# Tuning a minibinder against an N-acetyltransferase

The surface this binder covers is a largely polar patch of loops, helix ends and strand residues, with an exposed phenylalanine at one side. It belongs to an N-acetyltransferase family protein from Alphaproteobacteria, of which the sequence here may be one domain.

Target: MTFQIRDATPSDAAAILPIFNQAVLETTAVWSDQPSDLASREEWIHTRVSKNLPVLVCEAEGAILGYAALSDFRPLDGYRSTKENSVFVDITQHRRGIGRALMTVLLQRARQIEAHAVVAAIDSTNAASISLHGSFGFAEVGRLPQVGQKFGSWLDLIYMQKLL

Starting minibinder, 79 residues: MEEIVDRFIALLDKYRESGSDEDYRELLALARSLPLRLRAYFYNNYALLLDDEDSEEEVRELVKEAMRKFGAESSSSSQ

The two are predicted to dock like this:
């Protein structure tokens, strides 16, 4: 059995939504306690696609196993060549390599849109995400202690960066 | 709490050796009973927990650290 990476369309929002909400409700990958809804996920995809920013899904046998995207890093014009990445994998899937496959294609797409830098904002205790990004040549470039909170705990933010 | 941590590590080791759906479901079922911060740690670190690297000491140390923080911070009721 193999999986493939493809561009998302707004119709993939229904499959993306439970993966995002799992991250909101069950993890520290998203620092919000407010789950999203279908319309918001559709708009999230549409907004990125309309700006030529990649949104990718990992698909096998008709099921979406994970997704990844690039976003603008910050709104001011001087940041236009710096993107922020996100990668989410459905925790109920135990197949290895989904996050790596998404990241591989996401970075190829980052080069195609001429991004200069890609930044990831990661919970300091998310060793899996830190390791994954490190294997793609990201390096820790900053640490912001106790800038977030979730589940009754303070969270430290690590910024990792890759120059393309 | 340490008994649950030890059981979690034992199930993780079992799953690492078998790779079976049954062992993975058992691991997830136990994870649902963990306090939210520990459960979030497990769910964040899905890829590491499934790696062939020796993750037992890393998981044990991170769970111990979370237990120290959990005991110093208010805990919330969770499933």
């Amino acid at each position: 059995m193999t999986f493939q990476i493809r561009d998302a369309t707004p119709s993939d929002a229904a499959a993306i939504l439970p993966i995002f909400n799992q991250a909101v409700l069950e993890t520290t990958a998203v620092w919000s306690d407010q789950p999203s809804d279908l319309a918001s996920r559709e708009e999230w995809i549409h907004t990125r696609v309309s700006k030529n920013l990649p949104v990718l899904v990992c698909e096998a046998e008709g099921a979406i196993l994970g997704y990844a995207a690039l976003s603008d890093f910050r709104p001011l014009d001087g940041y236009r060549s710096t993107k922020e990445n996100s990668v989410f994998v459905d925790i109920t899937q135990h197949r290895r390599g989904i996050g790596r496959a998404l990241m591989t294609v996401l970075l190829q797409r980052a080069r195609q849109i001429e991004a200069h830098a890609v930044v990831a904002a990661i919970d300091s205790t998310n060793a899996a995400s830190i390791s994954l990004h490190g294997s793609f040549g990201f390096a820790e470039v900053g640490r912001l202690p106790q800038v977030g909170q979730k589940f009754g705990s303070w969270l430290d933010l690590i910024y990792m960066q890759k120059l393309l | 709490m340490e008994e649950i941590v030890d059981r979690f590590i034992a199930l993780l080791d079992k799953y690492r050796e078998s790779g079976s759906d049954e062992d993975y479901r058992e691991l997830l079922a136990l994870a649902r009973s963990l306090p939210l911060r520990l459960r979030a740690y497990f769910y964040n670190n899905y890829a590491l927990l499934l790696d062939d690297e020796d993750s037992e000491e890393e998981v044990r140390e991170l769970v111990k650290e979370a237990m120290r923080k959990f005991g110093a911070e208010s805990s919330s009721s969770s499933q």

At the outset, the binder's helix 3 lies across target E26 to T28, D123 to A128 and F151, while helices 1 and 2 reach target H94. All structures and binding outcomes here come from computer prediction, with nothing measured. Each mutant is compared with the current lead, initially the starting design.

## 1. Position 42

F to M at position 42 leaves predicted binding about the same. Neither side chain at this helix 3 position keeps a steady contact with the target. Binder N45 loses a hydrogen bond to the target's T125 backbone and binder L50 leaves target H94, at no evident cost. The starting design remains the lead.

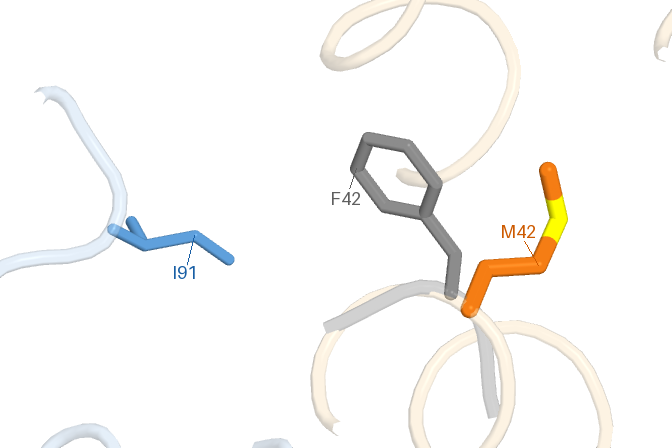
F to M at position 42 near target I91, with the old side chain gray, the new one orange and target residues blue. Dashes in these pictures mark polar contacts in a single prediction; only those that persist from model to model count as bonds in the text.

## 2. Position 74

With S to K at position 74, the prediction is essentially unchanged. Neither residue in this loop engages the target, so the added charge apparently has no partner. The replacement is not kept.

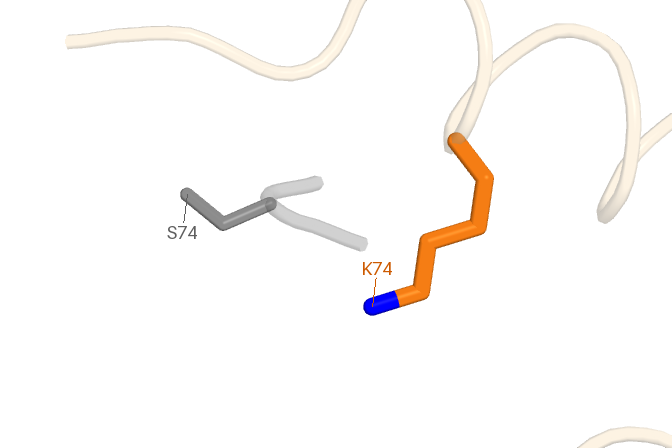
S to K at position 74, with the old binder laid onto the new pose and no target residue close enough to draw.

## 3. Position 44

N to D at position 44 gives a large predicted gain. Like asparagine, this helix 3 aspartate hydrogen bonds to the side chain and backbone of target T28 and rests against target N126. A carboxylate may accept those bonds more strongly, enough to outweigh the like charge of target D123 nearby.

Binder R37, L48 and F70 also gain packing against target S153, A127 and T125 respectively, while binder L50 leaves target H94. This mutant becomes the current lead.

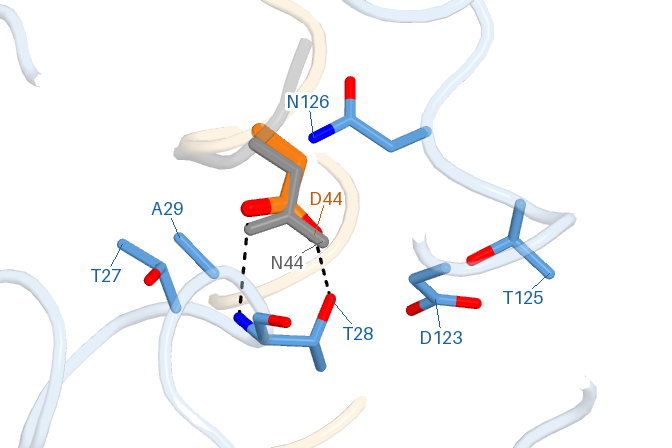
N to D at position 44, with target T27, T28, A29, D123, T125 and N126.

## 4. Position 36

L to K at position 36 ranks lower. Both residues lie against target F151 from helix 3, but a flexible, charged lysine is probably a poorer partner for the ring. The salt bridge from binder R32 to target E26 also goes, as does the packing of binder L48 on target A127. Leucine stays.

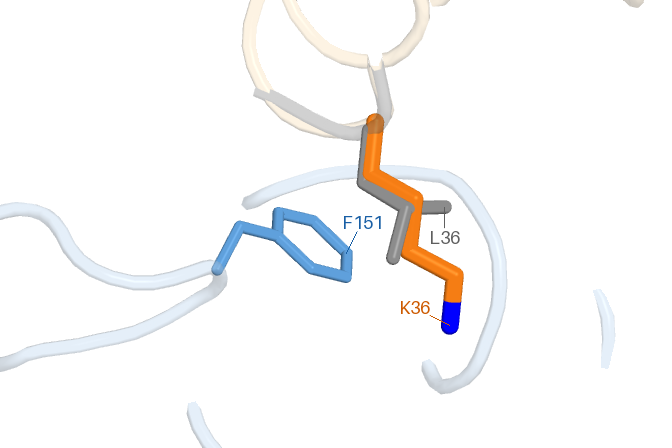
L to K at position 36, beside target F151.

## 5. Position 40

A to G at position 40 is predicted to impair binding severely. Alanine nestles against target T27 and F151, whereas glycine only grazes target E26 and T27. Removing the methyl group likely leaves a gap and loosens helix 3. Binder Y43 gains contact with target T27, but the salt bridges from binder R32 and R37 to target E26 and D123 both disappear. The lead keeps alanine.

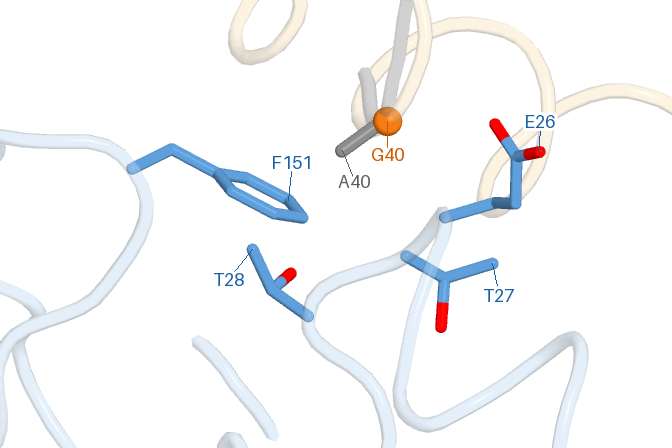
A to G at position 40, with target E26, T27, T28 and F151.

## 6. Position 43

Y to L at position 43 comes out ahead in the prediction. Leucine meets the same target residues as tyrosine, E26 and I91, while binder Y15 gains packing on target R95 and binder R39 on target E26. The smaller side chain may let helix 3 and its neighbours settle closer. This is the new lead, carrying D44 and L43.

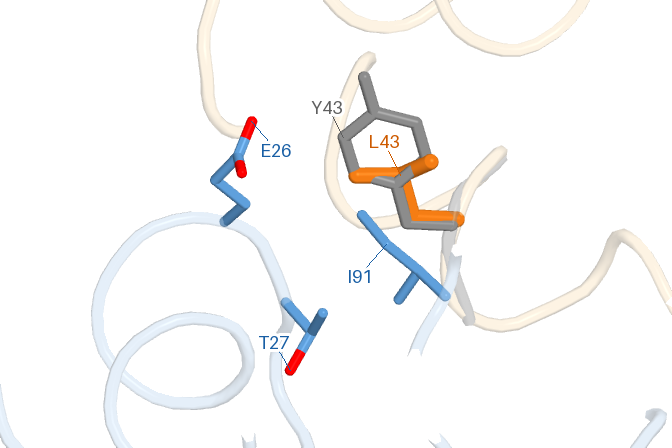
Y to L at position 43, with target E26, T27 and I91.

## 7. Position 62

L to F at position 62 brings a large predicted loss. Neither residue holds a contact with the target from this spot in helix 4, and the only interface change is added packing of binder Y41 on target T125. The contacts don't explain the drop, though the ring might disturb the binder's own fold. It is discarded.

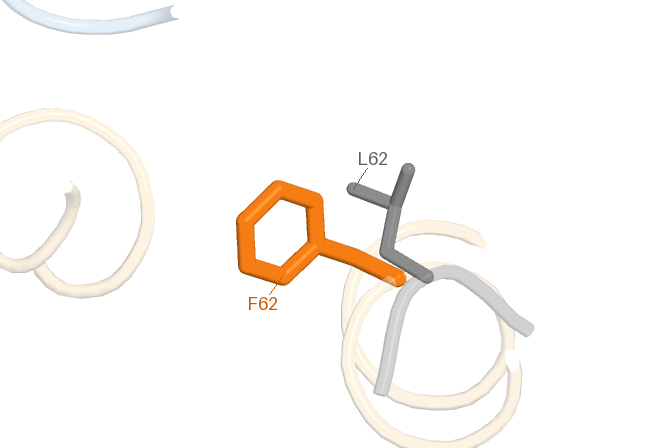
L to F at position 62, with no target residue near enough to show.

## 8. Position 37

Predicted affinity falls sharply with R to L at position 37. From helix 3, arginine forms a salt bridge with target D123, hydrogen bonds to target T125 and lies along target F151 and S153. Leucine preserves only the packing, which suggests the charged tip is what counts. That charge may also offset the closeness of binder D44 to target D123. Arginine is retained.

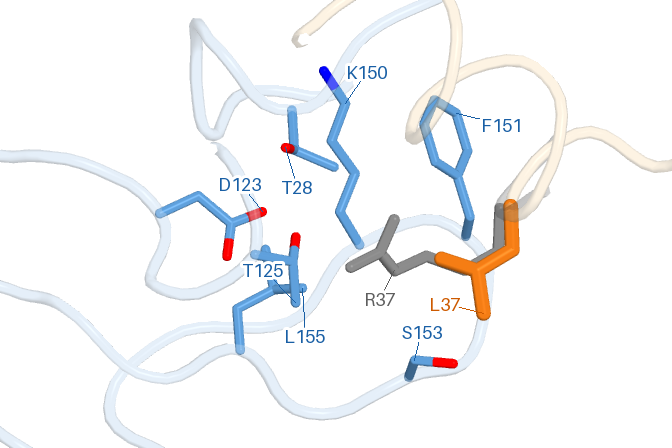
R to L at position 37, with target residues including D123, T125, F151 and S153.

## 9. Position 41

Y to F at position 41 comes out behind in the prediction. Either ring in this helix 3 slot just brushes target T125, and binder Y15 loses its packing on target R95. No hydrogen bond to the target is lost with the hydroxyl, so the cause is unclear. Tyrosine stays.

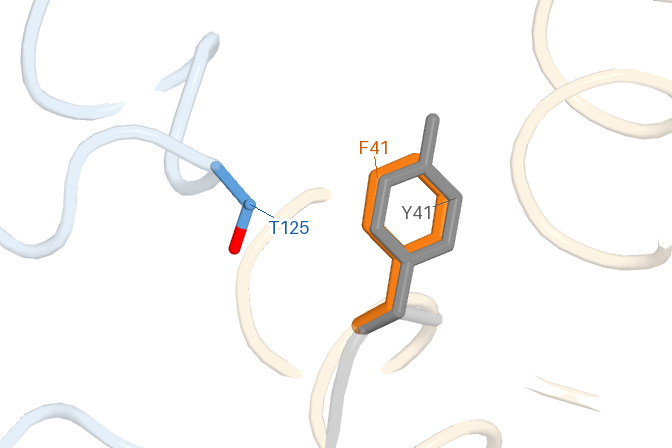
Y to F at position 41, next to target T125.

## 10. Position 52

D to E at position 52 is predicted to impair binding. The loop aspartate makes a salt bridge with target R95, which glutamate scarcely contacts. The charge is identical, so the extra methylene probably misplaces it. The lead is unchanged.

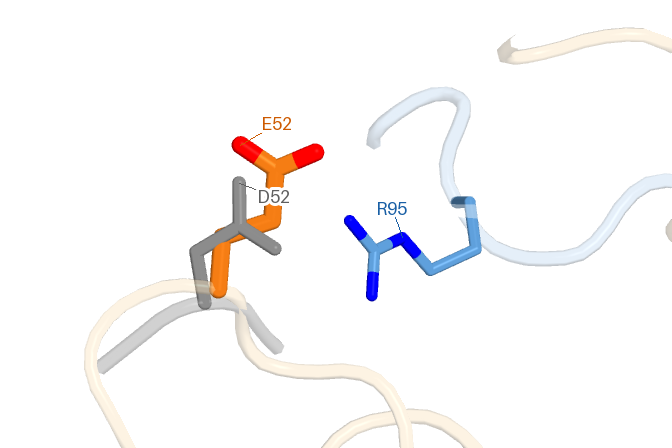
D to E at position 52, beside target R95.

## 11. Position 48

L to F at position 48 ranks lower. Leucine in helix 3 covers target A127 and A128. Phenylalanine does too and extends to target S131, while binder Y41 gains packing on target T125. Despite the wider contact, the rigid ring may fit these small residues less comfortably. Leucine is kept.

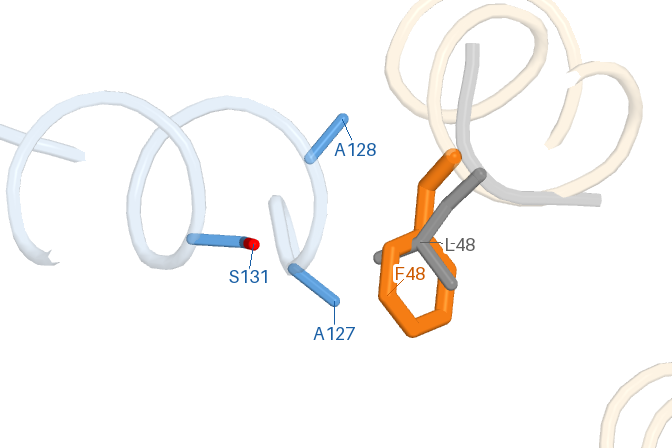
L to F at position 48, with target A127, A128 and S131.

## 12. Position 44

D to R at position 44 produces a large predicted loss. Aspartate hydrogen bonds to target T28, but with arginine the complex cannot be placed reliably, so its contacts are unknown. Although a positive charge looks attractive near target D123, the results for N, D and R suggest this site needs a short hydrogen bond acceptor. D44 remains.

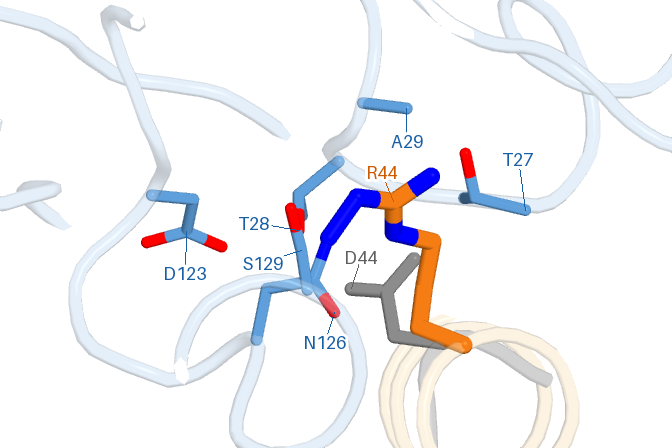
D to R at position 44, with target residues including T28, D123 and N126.

## 13. Position 47

With A to V at position 47, predicted affinity falls steeply. Alanine lightly touches target A128, valine has no steady contact, and binder Y41 gains packing on target T125. These small shifts explain little. Branched valine may crowd its neighbours or destabilize helix 3, and it is not carried forward.

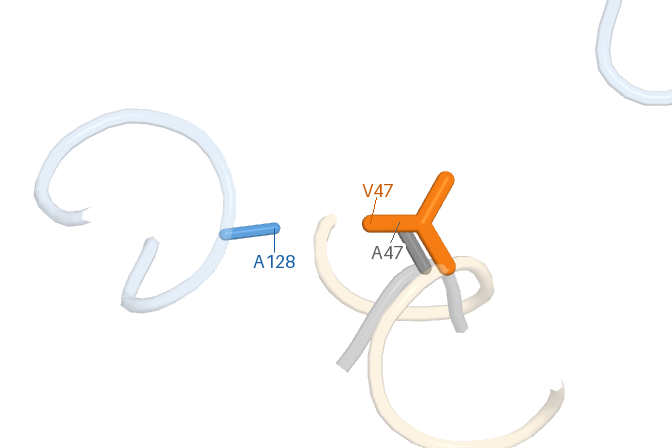
A to V at position 47, near target A128.

## 14. Position 21

D to P at position 21 gives a predicted loss. This helix 2 aspartate hydrogen bonds to target H94. Proline cannot make that side-chain bond and only skims the histidine, which likely accounts for the result. Aspartate stays.

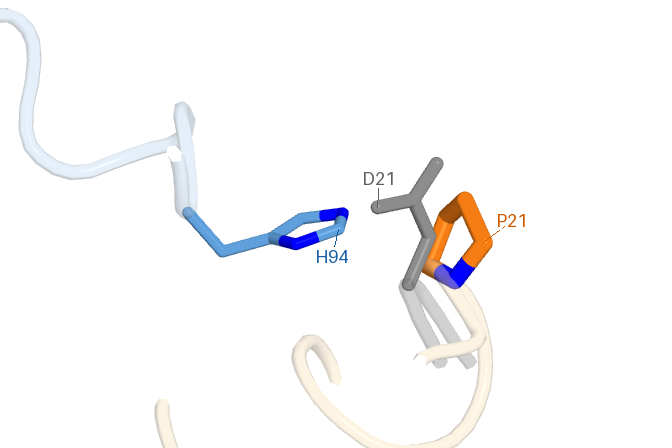
D to P at position 21, beside target H94.

## 15. Position 45

N to E at position 45 ranks far lower. From helix 3, asparagine hydrogen bonds to the backbone of target T125, A127 and A128. Glutamate keeps the bonds to A127 and A128 and packs against target N126 and A127, but loses the bond to T125, plausibly because it is longer and lacks the amide's donor group. Binder R39 also loses its packing and salt bridge with target E26. The replacement is dropped.

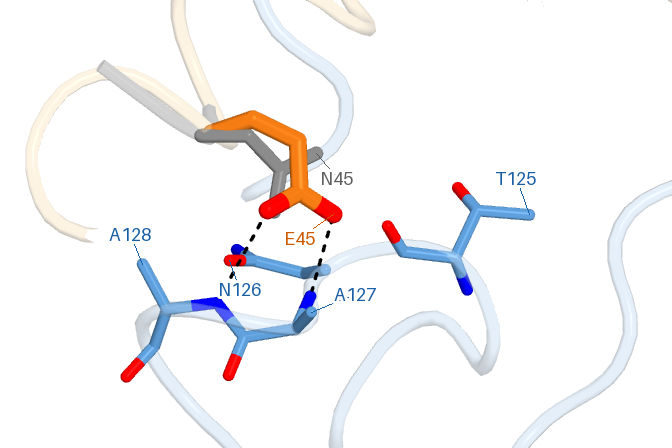
N to E at position 45, with target T125, N126, A127 and A128.

## What this target wants

The best design is mutant 6, which combines N to D at position 44 with Y to L at position 43. It ranks far higher than the start, with a confidently predicted interface.

Final sequence: MEEIVDRFIALLDKYRESGSDEDYRELLALARSLPLRLRAYFLDNYALLLDDEDSEEEVRELVKEAMRKFGAESSSSSQ

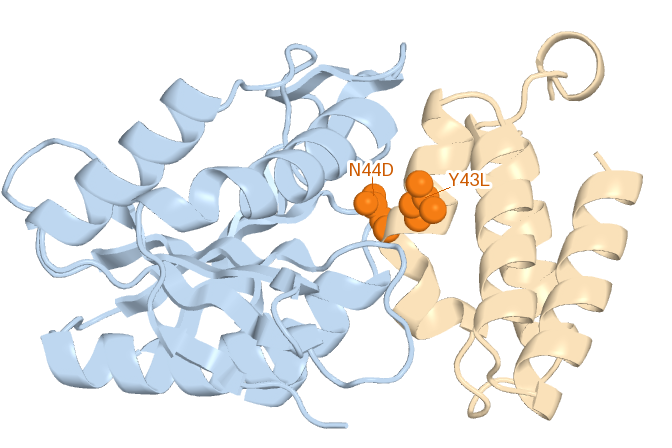
The final complex, with the target pale blue, the binder pale orange and the side chains that differ from the start as orange spheres.

The predictions favor a helix 3 with closely fitted polar residues: aspartate at 44 for target T28, asparagine at 45 for the target backbone at T125, A127 and A128, and arginine at 37 for target D123. Around them, they favor modest nonpolar side chains: L36 and A40 against target F151, L43 against target E26 and I91, and A47 and L48 near target A128. At the edge, the binder's short aspartates at 21 and 52 suit target H94 and R95.

The predictions argue against longer side chains at 44, 45 and 52, extra bulk at 47 and 48, lysine at 36, glycine at 40, proline at 21 and removing the charge at 37. They also prefer keeping binder Y41 and L62, although these make little or no contact with the target.